Biochemist: This site on a peptidyl-prolyl cis-trans isomerase from a Planctomycetaceae bacterium mixes aromatic side chains with loops rich in polar backbone groups. How does a binder cover the greasy parts while satisfying the polar ones?

The target sequence is: MDADAPKEFSTTASGLQYRILRKSDQIKPTAAGIVVVHYRGRLSDGTVFVNSYEGGKPQQVALGKTIQGWQEGLQLIGRGGLIDLKIPPELAYGEAGFVDFSIPPNAVLRYRIELIDVR

The starting minibinder, 78 residues long, is: MEEIKKEIEEFLEYIKENPAKSKQEQEFDMQWFGNIISNLAKKGKKTKSEEYYLLFKEFKKIVIEYLKKIRKKRKKRR

Structure prediction before any mutation:
């Protein structure tokens, strides 16, 4: 995390809230690209619903196959960057949520994502 | 319409052939599902096409039934 990382979230036109915790001048992903990430996801009550650091392995995913908040958010940083996201339900799982995955209706999701690689 | 139908077929084939082995893999499967559902809902609203709406309902039903099957399997193992 950069020593001068912002303490407050910025909001994009879509409503995505973000803080860039570690800047990078390296290549940024595109929506058609593949990213390799470490990340942690939290519900608004602080519950961690997923944490790739516990498995010790970065995770690879096609960016275009992620929720909209991820697609927009990861394009804000370059390879090696670290970003905090507050994703409103409209950019995630919406009013329906996903009870089987423990995501309640209208959930705002908190992610901290480390962009390990862009492929 | 053909692009999203092809993506639905690809997703359904993928989850059948590649059962999630971790919470991270499962969460990415759900992110992919959520993205497809969101796109179907947007296209259905924009076009007012009954075809998009019916595809949305059918796809959601198939995935929900699959997830229930996987959850039952996990509970039996405990």

Structural biologist: Every structure and outcome here is a computed prediction, with no assay behind it. The binder's second helix lies across the site, and its third reaches the target loop around F98. Each variant is built on and compared with the template, the best design so far.

Biochemist: What does K60Y+I64T do in the third helix?

Structural biologist: The modelled interface improves, and this becomes the template. Neither original residue has a steady contact. Now Y60 rests against target A96, while T64 grazes target F98 and D100. The ring plausibly adds buried surface, though the changes are not separated.

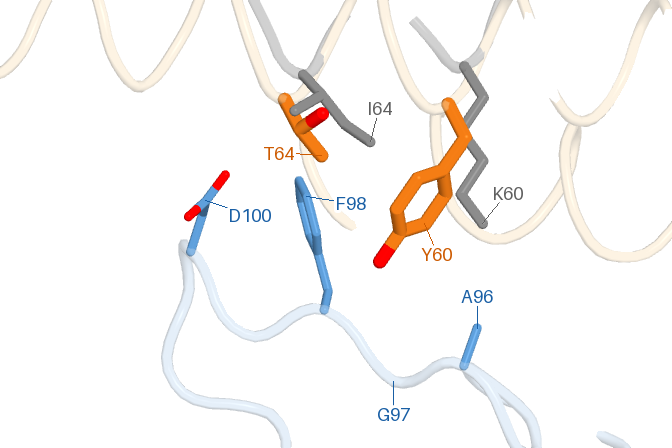
K60Y+I64T beside target A96, G97, F98 and D100, with old side chains gray, new ones orange and target residues blue. Only one of the repeated predictions is pictured each time, with dashes for its possible hydrogen bonds; only those that persist from model to model count as bonds in the text.

Biochemist: And E27L+F28Y in the second helix?

Structural biologist: Predicted binding is essentially unchanged, so the template stays. L27 gives up glutamate's hydrogen bonds to target Y39 and Y111 but lies against Y39, V50 and Q59. Y28 keeps only V61 of phenylalanine's target partners. New contacts from binder Q24 and M30 may compensate.

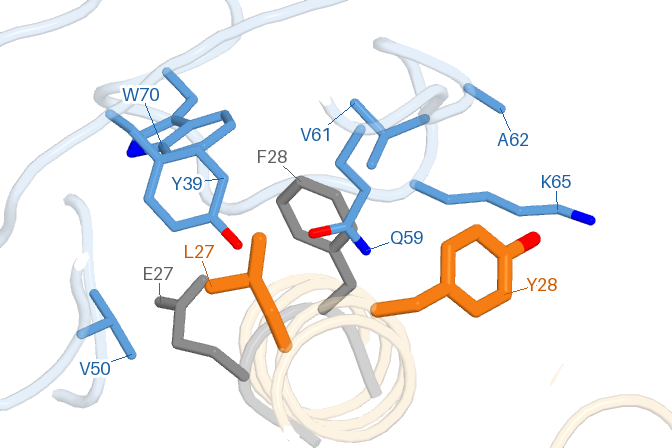
E27L+F28Y near target Y39, V50, Q59, V61 and W70.

Biochemist: How about Q24Y+V63A, in the second and third helices?

Structural biologist: It is predicted to strengthen binding, and both changes carry forward. Like glutamine, Y24 touches target V50, S52 and Q59 and hydrogen-bonds to the N51 backbone, perhaps covering that patch more fully. A63 loses a marginal contact with target F98. Binder N39 also gains a hydrogen bond and binder K68 a salt bridge, so the credit is uncertain.

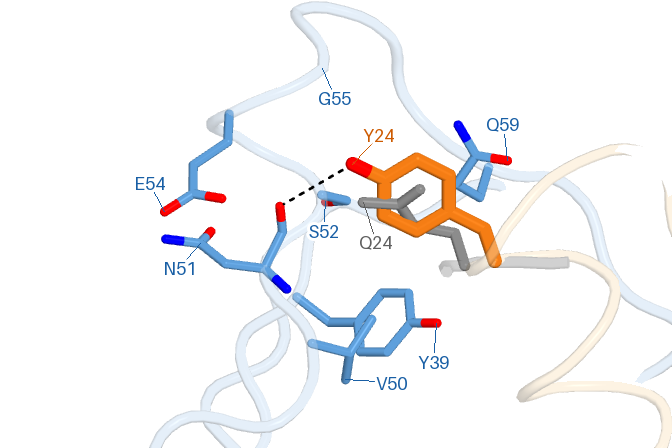
Q24Y beside target V50, N51, S52 and Q59.

Biochemist: What about I15V in the first helix?

Structural biologist: It is computed to be favorable and joins the template. Neither side chain steadily touches the target, so direct contacts don't explain it. Binder S38 and T64 gain contacts with target Q68 and D100, respectively, possibly through subtle repacking.

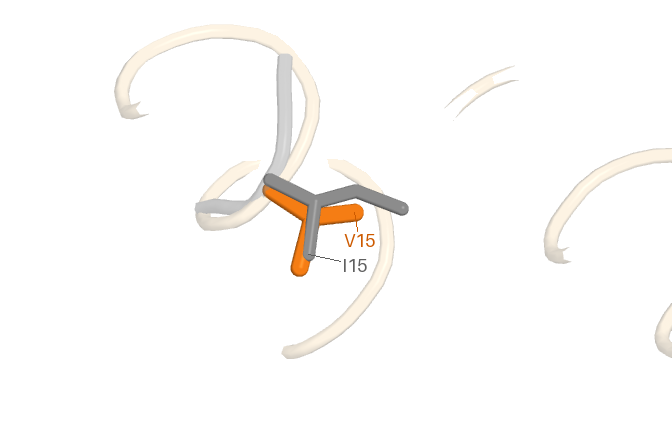
I15V, with no target residue close enough to be drawn.

Biochemist: What happens with L67Y+K68R in the third helix?

Structural biologist: The modelled interface is about as good as before, and neither is kept. Tyrosine meets target F98 and F101 just as leucine does. Arginine preserves the salt bridge to target D100, though with less packing there.

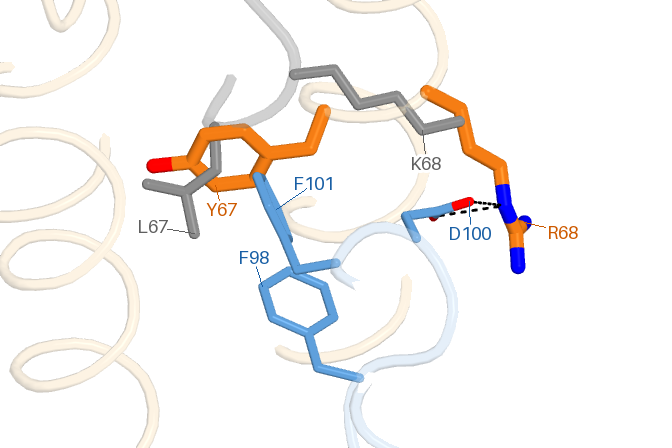
L67Y+K68R facing target F98, D100 and F101.

Biochemist: And Q31Y+G34R, midway along the second helix?

Structural biologist: The modelled interface deteriorates sharply, so the template stands. Q31 nestles against target T66, I67 and W70, with hydrogen bonds to the I67 backbone and, through its own backbone, to Y93. Tyrosine loses these bonds and the W70 contact. Arginine, replacing a glycine that skims the target, reaches target G97 and F98. The binder shifts, suggesting too much added bulk.

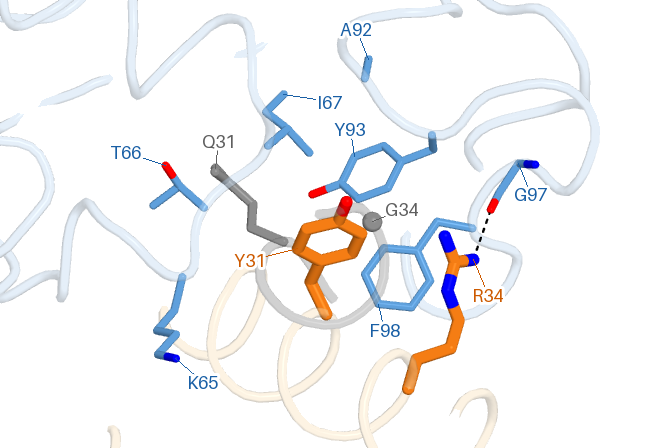
Q31Y+G34R among target T66, I67, Y93, G97 and F98.

Biochemist: How does Q31M+Y60I fare?

Structural biologist: It is expected to hurt greatly and is dropped. Methionine retains glutamine's packing partners and adds target Y111, but the hydrogen bonds vanish. I60 loses tyrosine's contacts with target A96 and F98 and its hydrogen bond to the G97 backbone. Either loss could be responsible.

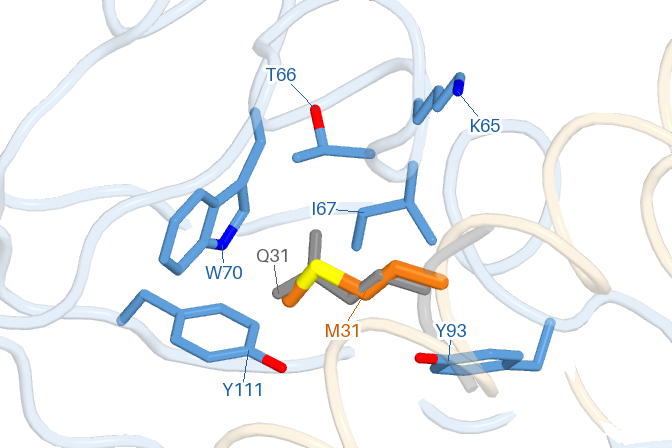
Q31M near target T66, I67, W70 and Y111.

Biochemist: What of Q31D+I37L, both in the second helix?

Structural biologist: This is predicted to destabilize the complex severely and is discarded. No reliable binding arrangement emerges, so new contacts can't be read. Since I37 has no steady target contact, I suspect aspartate, which is shorter than glutamine, charged, and unable to donate a side-chain hydrogen bond.

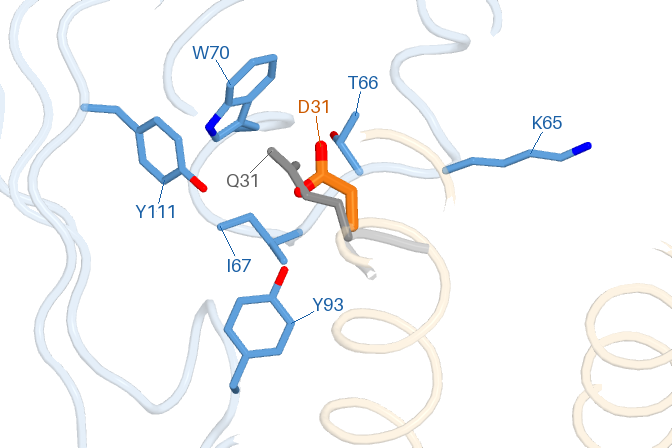
Q31D laid onto the template's pose, near target T66, I67, W70 and Y93.

Biochemist: And F33L+L67K, in the second and third helices?

Structural biologist: The pair is computed to be highly unfavorable, leaving the template in place. L33 still touches target F98, and K67 both F98 and F101. However, binder M30 and Q31 lose backbone hydrogen bonds to target Y93. A smaller side chain and a charged one may cover these rings poorly.

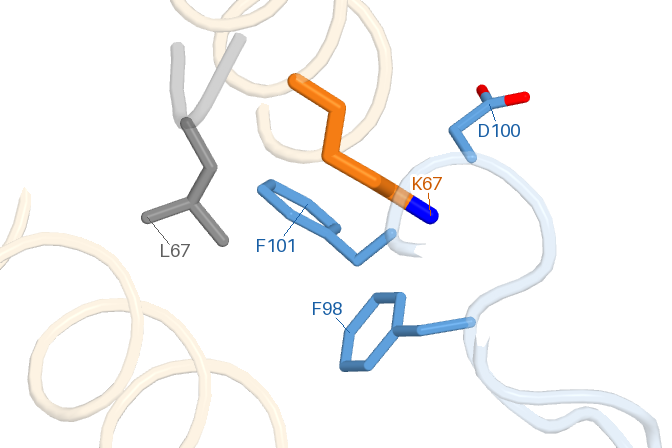
L67K beside target F98, D100 and F101.

Biochemist: What does Q26L+S38Q do along the second helix?

Structural biologist: It is predicted to stabilize the complex and becomes the template. L26 keeps the contact with target F101, where a nonpolar side chain plausibly fits better. Q38 retains serine's hydrogen bond to the target E90 backbone, gives up target Q68 and A92, and leans against Y93. Their separate contributions are unknown.

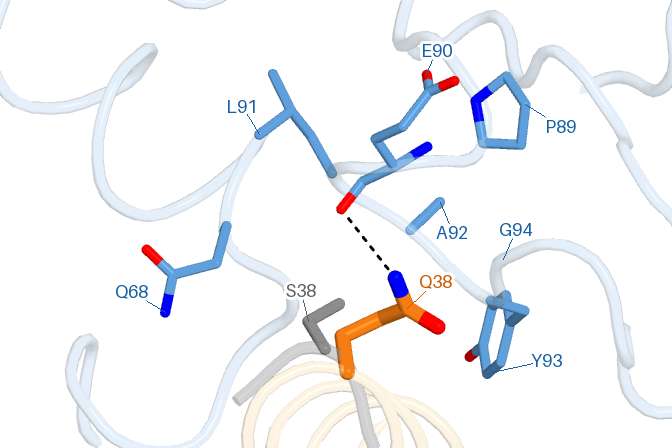
S38Q near target Q68, E90, A92 and Y93.

Biochemist: How about M30V+A41Y in the same helix?

Structural biologist: The prediction hardly moves, and the template is retained. Valine keeps methionine's contacts with target Y93, F98 and F101, without the backbone hydrogen bond to Y93. Y41 only brushes target E95, where alanine has no steady contact.

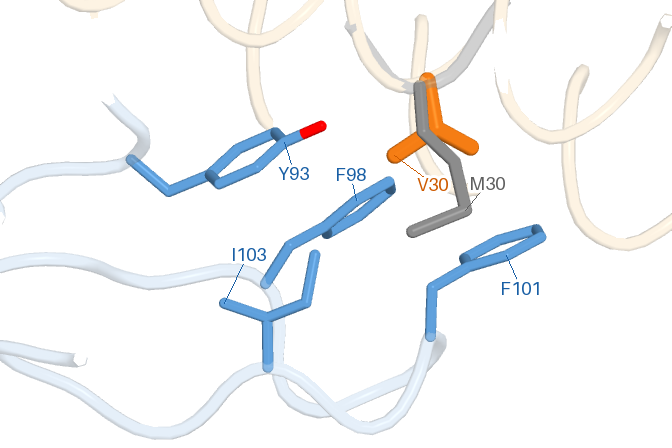
M30V among target Y93, F98, F101 and I103.

Biochemist: And E27M+W32D, also in that helix?

Structural biologist: Predicted binding weakens markedly, so neither carries forward. M27 loses the hydrogen bonds to target Y39 and Y111, while D32 preserves the backbone hydrogen bond and contact with target K65. Binder F33 and Q38 lose contacts too. Because the variant with L27 tolerates losing the same bonds, removing tryptophan's broad ring may matter more.

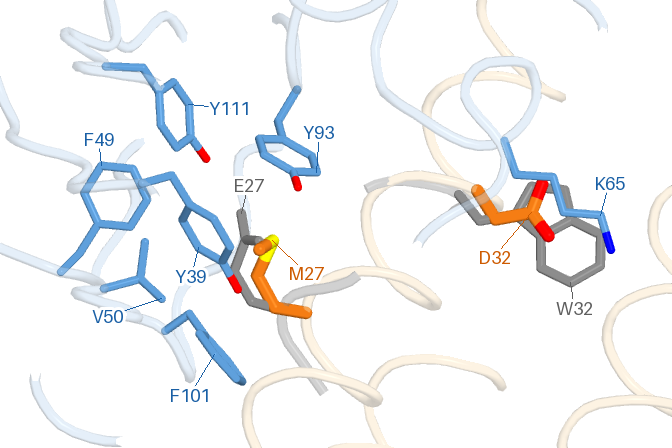
E27M+W32D near target Y39, V50, K65, F101 and Y111.

Biochemist: What about F28R+R71N, in the second and third helices?

Structural biologist: That is expected to hurt badly and is set aside. F28 sits against target Y39, Q59, V61 and W70, whereas arginine only grazes target Q60, probably because its charge suits that largely nonpolar pocket poorly. N71 also loses arginine's hydrogen bond to the target D100 backbone and its contact with F101, so blame may be shared.

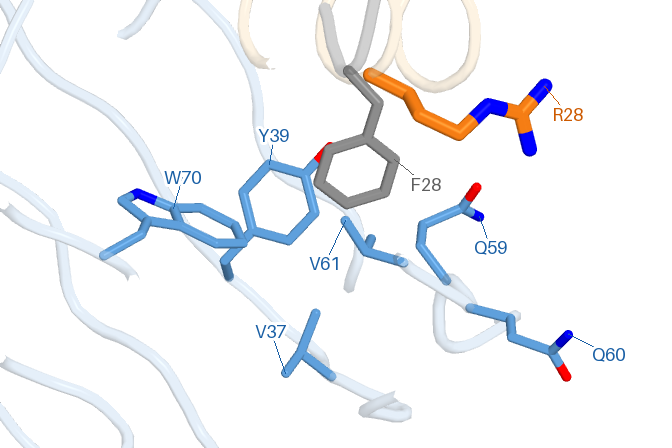
F28R near target Y39, Q59, Q60, V61 and W70.

Biochemist: What does A41Y do alone?

Structural biologist: It is computed to be roughly neutral and is not adopted. Unlike alanine, tyrosine touches and hydrogen-bonds to target E95. Such a bond at the rim may merely replace one with water.

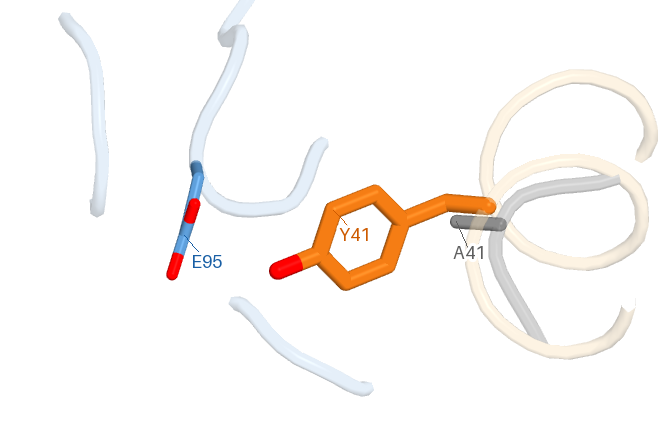
A41Y beside target E95.

Biochemist: And Y60L alone?

Structural biologist: The modelled interface deteriorates greatly, so Y60 stays. Leucine loses both the contact with target A96 and the hydrogen bond to the G97 backbone. Lysine and isoleucine make no steady contact here either, suggesting that tyrosine's reach, ring and hydroxyl suit this loop.

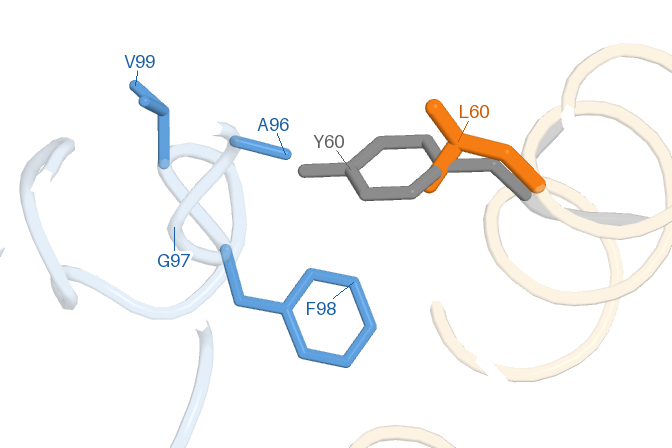
Y60L near target A96, G97, F98 and V99.

Biochemist: How does Y14E+M30V fare, in the first and second helices?

Structural biologist: Predicted binding stays about level, and the template is unchanged. Binder position 14 has no steady target contact either way. V30 again keeps target Y93, F98 and F101 as neighbors while losing the backbone hydrogen bond, so a smaller hydrophobe seems adequate.

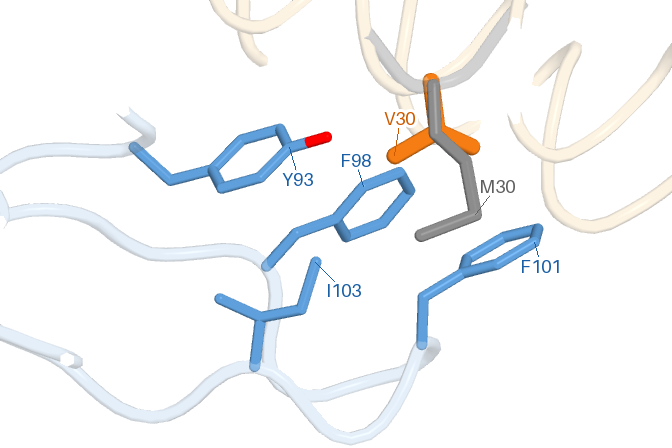
M30V against target Y93, F98, F101 and I103.

Biochemist: Which design is best overall?

Structural biologist: The one carrying I15V+Q24Y+Q26L+S38Q+K60Y+V63A+I64T. It is predicted to bind far better than the start, with a confidently modelled interface.

Its sequence is: MEEIKKEIEEFLEYVKENPAKSKYELEFDMQWFGNIIQNLAKKGKKTKSEEYYLLFKEFYKIATEYLKKIRKKRKKRR

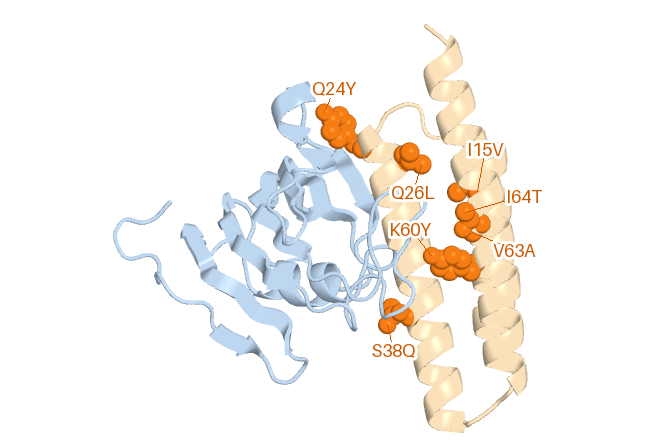
The whole final complex, with the target pale blue, the binder pale orange and side chains that differ from the start as orange spheres.

Biochemist: So what does this target want from a binder?

Structural biologist: The predictions favor an aromatic residue at binder position 28 for the pocket by target Y39, V61 and W70, glutamine at 31 to bond with the target I67 backbone, and tyrosine at 60 for target A96 and G97. They favor uncharged, largely nonpolar cover for target F98 and F101 from binder positions 26, 30, 33 and 67, with some freedom of size at 30 and 67. Binder Y24, W32, Q38 and R71 line the edges, and a basic residue at 68 suits target D100.

They argue against replacing binder Y60 with an aliphatic residue, altering Q31, crowding position 34, or putting charge at 28, 32 or 67. Only the Y60 warning rests on an isolated change; the others are inferred from pairs.